Designing a minibinder against SsrA-binding protein

SsrA-binding protein partners with tmRNA to rescue stalled bacterial ribosomes. The site considered here spans several strands and their neighboring loops and helices, with a mix of nonpolar, polar and charged side chains.

Target sequence: MATKIIPNKRIIVQNRKVKYDYHLEEFFDAGIVLFGSEIKSLRAGKASVLDAYAEVKNGEVHLVNSYIAEYNNANKFNHDPYRIRKLLLHKKEIKRLDGKLRNKGLTLAVLSIYFNHRNLAKIEIALARGKKAYDKREVEKKQDWEREKSRVMRDKHKNL

Starting 70-residue minibinder: DEEKLEEIRDMFEKAVKELGKQLGLIAFADVDYDDEDKTLVAWVQFYSDDDDDDGEALQFKIDIPDVDLN

Modelled complex:
């Protein structure tokens, strides 16, 4: 897939650690359903996705544990900083994510929130597989196999 | 093609921003094209600039199927 150059993309928050902790398999751009107070706080850069992830439930994709600070100038309404937020994706993308996330070891990681060249708030998410957990499981499976093979060989000699 | 898509983006953004101006709202818009599905996807966001009366932003994602830009 060719990389599209998108001028004027303005990254507001990002989780740089995700690419070091995970193998990133597929990338998706989504819209975010926001309150006006949240949009204003995002434009001020007062947000975090460090502990955020996405999940698929009932045919919808939701952003969980994202932080958007309360907007200081709001008098009547303000949002819950950690509220669960709906993401806007194509129906085919939601179906694909739902199917893929049935796979053990896959999660839907949040990479960044940005404003695109038309100043719409967007989020970059990715199907991610943990590096440490995968490597450890492969080593443990190999060691378990070697131990089991050795035990079986010893037991056969005993009975003979 | 890309030029045709950019023309559609500009027209849509202009129309949405004019509507926002008439409603007293800040407006943003974009259009994307999924060539695989032959679908235009339009994104619209309206919210108030009034700090005292800005609750839920009005947001739309509109899928327009069966569009061939080629």
């Amino acid at each position: 897939m060719a990389t599209k150059i998108i001028p004027n993309k303005r990254i507001i928050v990002q989780n740089r650690k995700v690419k070091y902790d995970y193998h990133l398999e597929e990338f998706f751009d989504a819209g975010i359903v926001l309150f006006g107070s949240e949009i204003k706080s995002l434009r001020a850069g007062k947000a975090s996705v460090l502990d955020a992830y996405a999940e698929v439930k009932n045919g919808e994709v939701h952003l969980v544990n994202s932080y958007i600070a309360e907007y200081n100038n709001a008098n009547k309404f303000n949002h819950d900083p950690y509220r669960i937020r709906k993401l806007l994706l194509h129906k085919k993308e939601i179906k694909r994510l739902d199917g893929k996330l049935r796979n053990k070891g896959l999660t839907l990681a949040v990479l960044s929130i940005y404003f695109n060249h038309r100043n719409l708030a967007k989020i970059e998410i990715a199907l991610a597989r943990g590096k440490k957990a995968y490597d450890k499981r492969e080593v443990e499976k190999k060691q378990d196999w070697e131990r089991e093979k050795s035990r079986v060989m010893r037991d056969k000699h005993k009975n003979l | 093609d890309e030029e045709k898509l950019e023309e559609i983006r500009d027209m849509f953004e202009k129309a949405v921003k004019e509507l926002g101006k008439q409603l007293g709202l800040i407006a943003f818009a974009d259009v994307d094209y999924d060539d695989e599905d032959k679908t235009l996807v339009a994104w619209v966001q309206f919210y108030s600039d009034d700090d005292d009366d800005d609750g839920e932003a009005l947001q739309f994602k509109i899928d327009i199927p069966d569009v061939d830009l080629n």

All structures and effects on binding below are a prediction model's presumably sensible guesses, not measurements. The starting design could not be placed reliably on the target. Each trial made two substitutions in the parent, the best design so far.

Trial 1 made K61→L and D63→E in the binder's third strand, a pair expected to enhance affinity. The binder now had a defined position, with L61 against target L88 and L89. Binder E63 lay against target H90 and K91 and hydrogen bonded to the K91 backbone. Leucine plausibly suited the nonpolar patch better than lysine, while glutamate offered more reach than aspartate. This design became the parent.

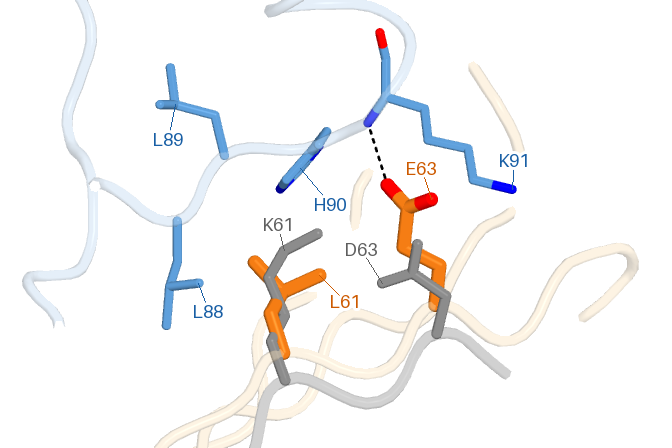
K61→L and D63→E beside target L88, L89, H90 and K91, with old side chains gray, new ones orange and target residues blue. The close-ups each come from a single predicted structure, whose polar contacts are dashed; the text goes by what most predictions agree on, which may be fewer bonds.

Trial 2 combined D54→Y in a loop with Q59→R in the third strand, and was expected to hurt greatly. Binder Q59 had hydrogen bonded to the backbone of target I32 and L34, while D54 had only grazed target F35 and S37. No reliable placement remained, perhaps because arginine fitted poorly along that backbone, though tyrosine may share the blame.

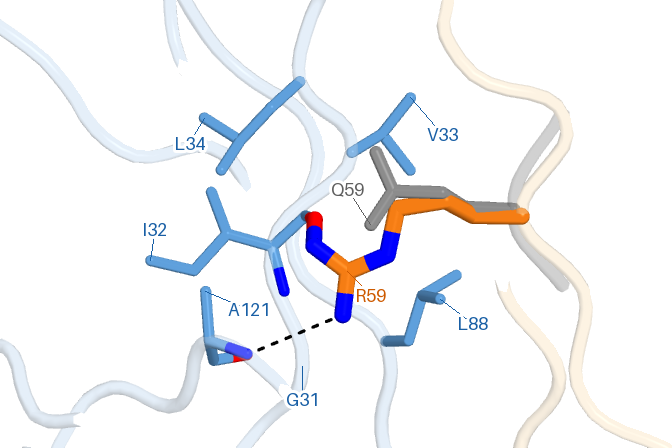
Q59→R with target I32, V33 and L34.

In trial 3, Q45→M in the second strand and Q59→L were expected to reduce affinity. Binder residue 45 moved from target I39 to L120. Binder L59 touched target G31, I32, V33 and L88, but its side chain could not form glutamine's hydrogen bonds. The added nonpolar contact apparently did not make up for them.

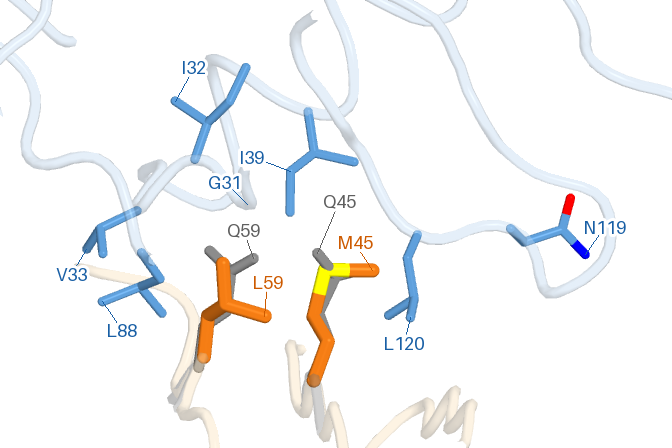
Q59→L and Q45→M among target I32, V33, I39, L88 and L120.

Trial 4 introduced D30→L in the first strand and F60→M in the third, which were expected to reduce affinity sharply. Binder D30 had formed a hydrogen bond with target N116 and a salt bridge with R118, neither possible for leucine, whereas F60 had scarcely reached target L88. The binder lost its defined position, with the missing aspartate the likelier cause.

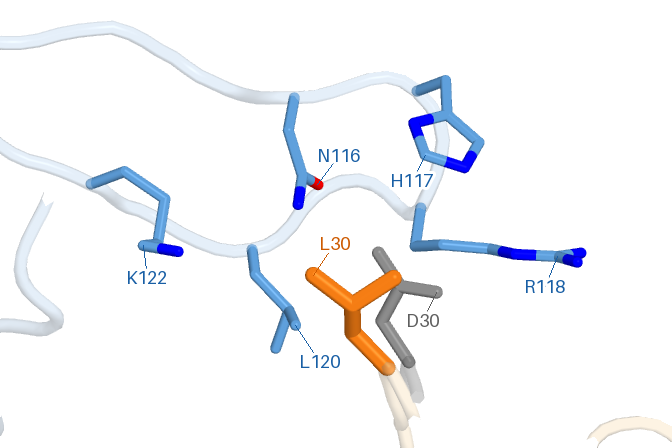
D30→L near target N116, R118 and L120.

Trial 5 tried D30→H and L61→I, and this pair too was expected to hurt badly. Again the binder had no dependable placement. Histidine is polar but lacks the negative charge that had paired with target R118. Isoleucine branches closer to the backbone than leucine, which may have spoiled the fit against target L88 and L89.

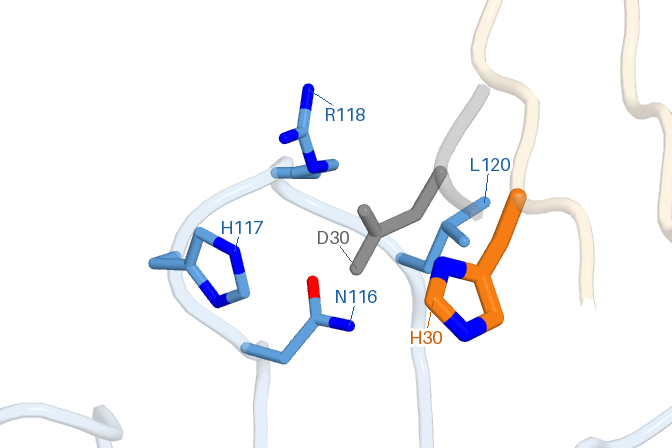
D30→H near target N116, H117 and R118.

Trial 6 paired D34→N in the first strand with L61→Y, and was expected to reduce affinity. Neutral N34 touched target H90 but gave up aspartate's salt bridge with target K92. Binder Y61 kept contact with target L88 and traded packing against L89 for a hydrogen bond to its backbone. Either exchange could have been costly.

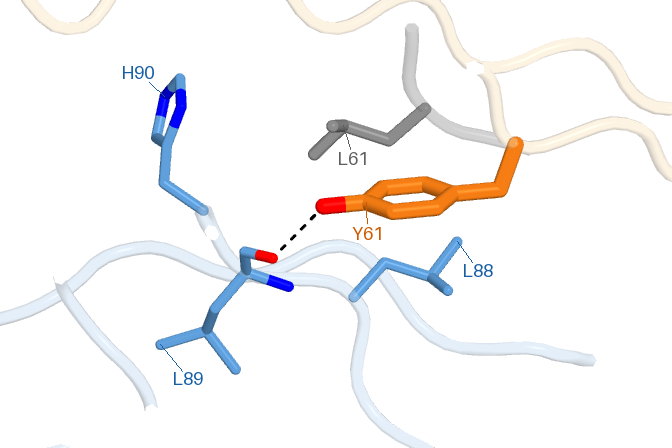
L61→Y beside target L88, L89 and H90.

D34→E and L61→A, in trial 7, were expected to hurt. Binder E34 kept its charge but lost the bridge to target K92 and sat near target E93, a likely repulsion. The small A61 made no lasting target contact, and binder Q59 lost its hydrogen bond to target L34.

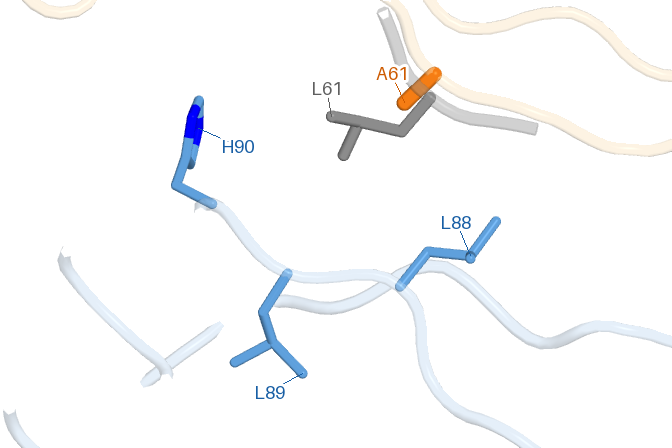
L61→A beside target L88, L89 and H90.

Trial 8 made F46→M in the second strand and Q59→N, together expected to enhance affinity greatly. The shorter amide of N59 kept contact with target V33 and the hydrogen bond to the L34 backbone, but dropped the one to I32. Binder residue 46 had no steady target contact before or after. Nearby, binder Y47 and the S48 backbone engaged target K40, suggesting better seating, although the contacts do not fully explain so large a gain. Both substitutions were carried forward.

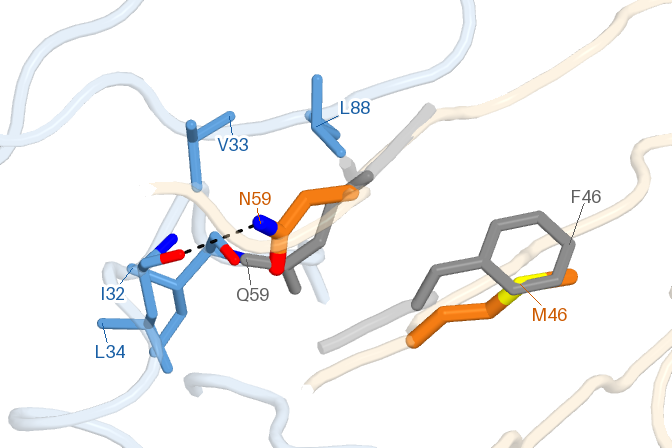
Q59→N and F46→M with target I32, V33, L34 and L88.

The loop substitutions of trial 9, D37→E and D54→Y, were expected to reduce affinity. In the new parent, D54 made backbone hydrogen bonds with target G36 and S37 and a salt bridge with K40. Tyrosine lost these and rested against target S37 and F77, perhaps too bulky to let the loop settle. Binder E36 and E37 also no longer formed salt bridges with target K92.

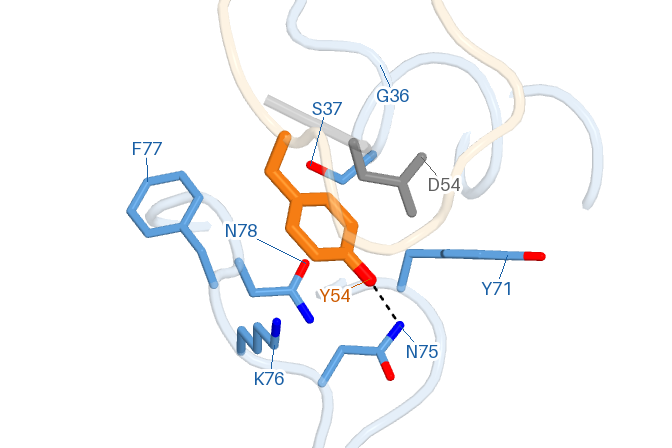
D54→Y among target G36, S37, Y71 and F77.

Trial 10 made A29→L and W43→E in the first and second strands, and was expected to leave affinity about the same. Binder residue 29 stayed at the margin of the interface. Residue 43 exchanged tryptophan's broad packing for contact with target L120 and a salt bridge to K122, while the binder helix lost its salt bridges to target R118. Gains and losses seemingly balanced, and the parent was retained.

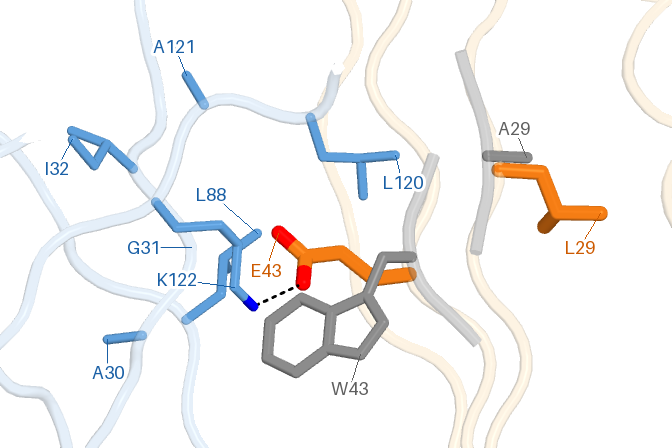
W43→E and A29→L near target A30, G31, L88, L120 and K122.

In trial 11, D51→M in a loop and E63→H were expected to hurt severely. Binder M51 kept a backbone hydrogen bond with target N75, but lost aspartate's salt bridge to K40 and hydrogen bond to Y71. Binder H63 still touched target H90 but no longer hydrogen bonded to it or to K91. Removing two acids from beside lysines probably weakened both regions.

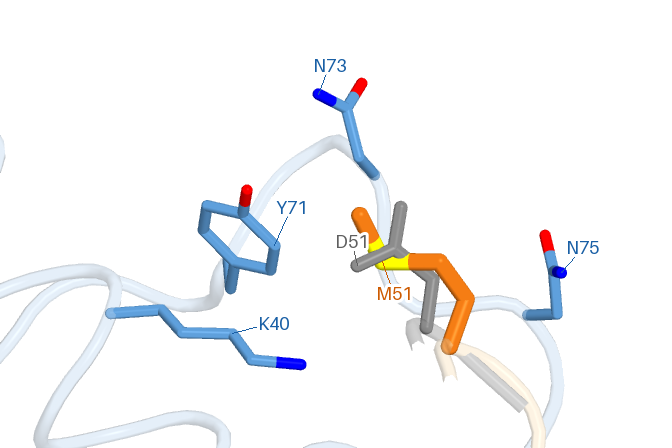
D51→M with target K40, Y71, N73 and N75.

Trial 12 combined E13→D in the helix with D51→L, and was expected to reduce affinity. Binder D13 preserved the salt bridge with target R118, whereas L51 only brushed target K40, Y71 and N75, where aspartate had made polar bonds. That points to the loop substitution as the likelier cause.

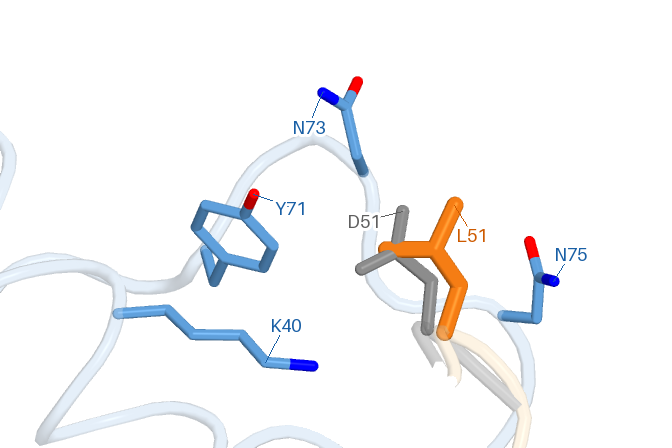
D51→L with target K40, Y71, N73 and N75.

For trial 13, E36→D in a loop and Y47→S in the second strand were expected to make little difference. Binder D36 still paired with target K92. Serine gave up tyrosine's packing against target I39 and K40 and its hydrogen bond to R43, so these may have been dispensable or offset elsewhere. The parent stayed.

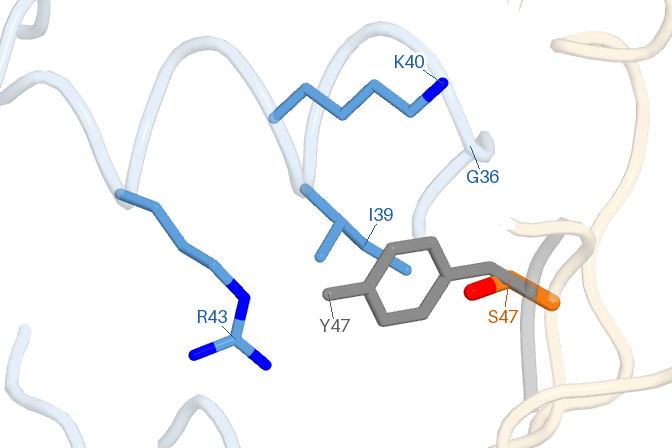
Y47→S near target G36, I39, K40 and R43.

Trial 14 introduced A29→V and L61→V, which were expected to reduce affinity substantially. Binder residue 29 remained peripheral, while the shorter V61 reached target L88 but not L89. Binder D10 and E36 also lost salt bridges to target R118 and K92, respectively, so an underfilled patch may have shifted the wider interface.

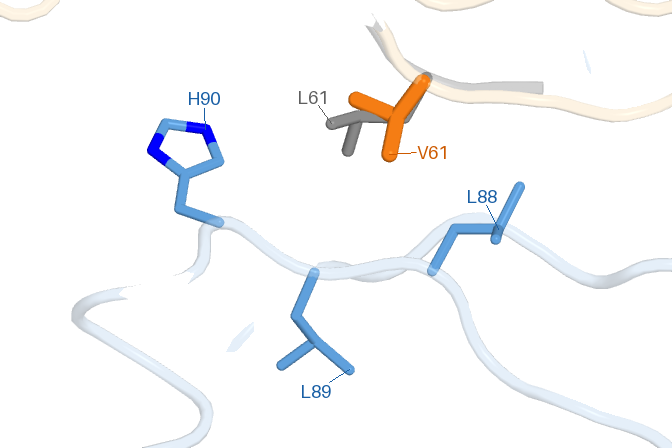
L61→V beside target L88, L89 and H90.

Trial 15 brought F28→N in the first strand and D54→L, a combination expected to help. Binder N28 lost phenylalanine's contact with target R43, but stayed against N119 and L120 and added a hydrogen bond to the N119 backbone. Binder L54 kept the backbone bonds to target G36 and S37 and also reached A74. Binder D49 now formed a salt bridge with target K40, perhaps covering for the removed charge. This became the parent.

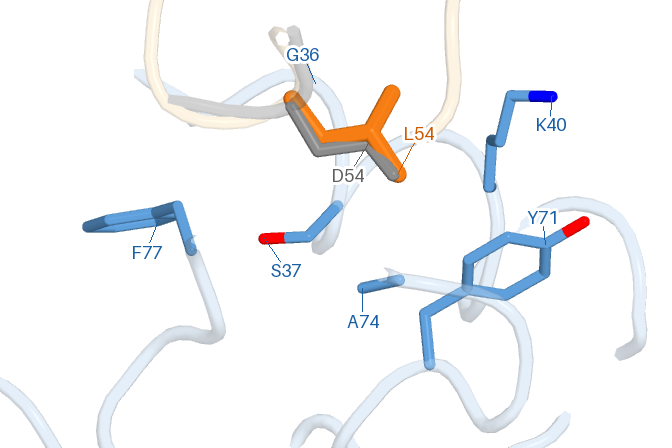
D54→L among target G36, S37, K40, Y71 and A74.

In trial 16, the reversal L54→D came with E63→S, and the two were expected to hurt. Binder D54 regained the bridge to target K40, but D49 lost its own, and residue 54 no longer packed against target Y71 and A74. Serine was evidently too short to hold target H90 and K91 as glutamate had.

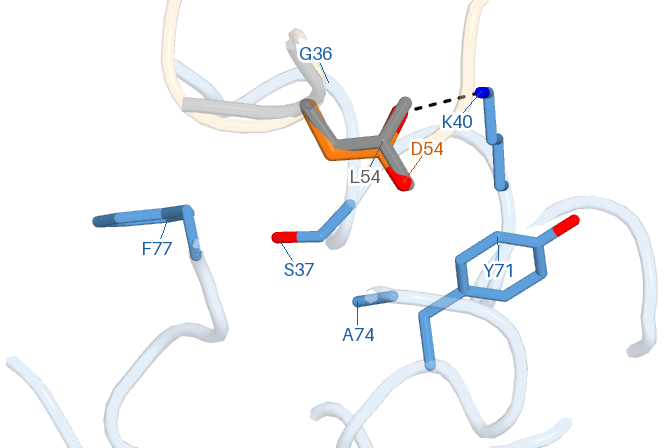
L54→D among target G36, S37, K40, Y71 and A74.

Trial 17 made D51→V and L61→Y, which were expected to reduce affinity. Binder V51 retained the backbone bond to target N75, and Y61 added hydrogen bonds to the backbone of target L89 and H90. Binder E63 lost its hydrogen bond to target H90, but otherwise the contacts offer little explanation.

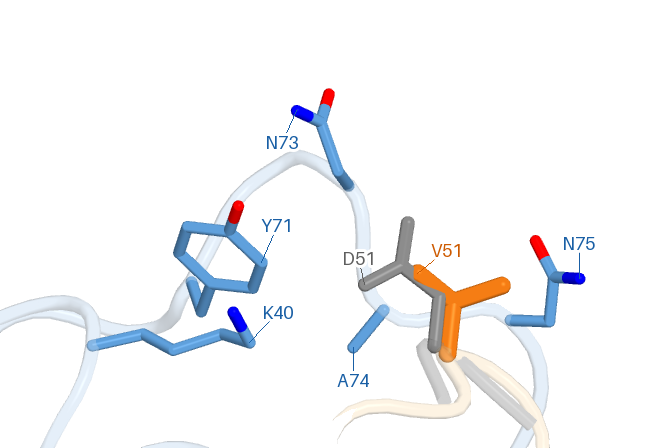
D51→V with target K40, Y71, N73, A74 and N75.

The best design came from trial 15 and was predicted to bind far better than the start. It carried F28→N, F46→M, D54→L, Q59→N, K61→L and D63→E.

Final sequence: DEEKLEEIRDMFEKAVKELGKQLGLIANADVDYDDEDKTLVAWVQMYSDDDDDLGEALNFLIEIPDVDLN

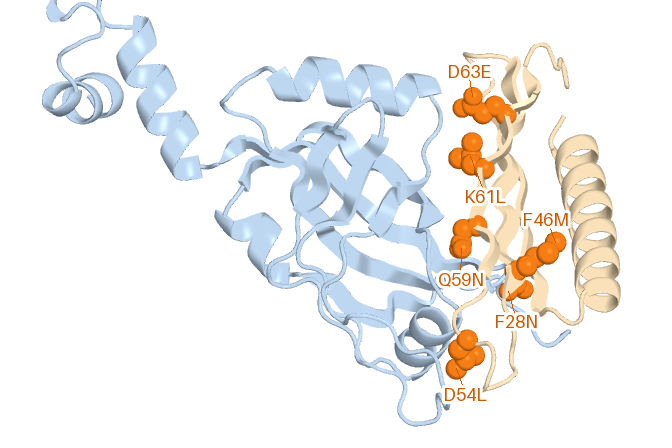
The final complex, with the target pale blue, the binder pale orange and side chains that differ from the start as orange spheres.

Because substitutions came in pairs, the preferences of single positions are inferences. Along the binder's third strand, the predictions favor a small amide at 59 for the target L34 backbone, leucine at 61 for target L88 and L89, and glutamate at 63 for target H90 and K91. They also favor asparagine at 28 by target N119, and a loop with aspartate at 51 and leucine at 54 whose backbone bonds to target N75, G36 and S37. Around these, binder acids meet the target's basic residues: E6, D10, E13 and D30 at R118, then D34, E36 and D37 at K92, and D49 at K40.

The changes to avoid, by these predictions, are replacing the acids at binder positions 30, 51 or 63, altering D34, putting leucine or arginine at 59, and putting tyrosine at 54. At 61, smaller, beta-branched and aromatic replacements all appeared only in designs expected to bind less well than their parent.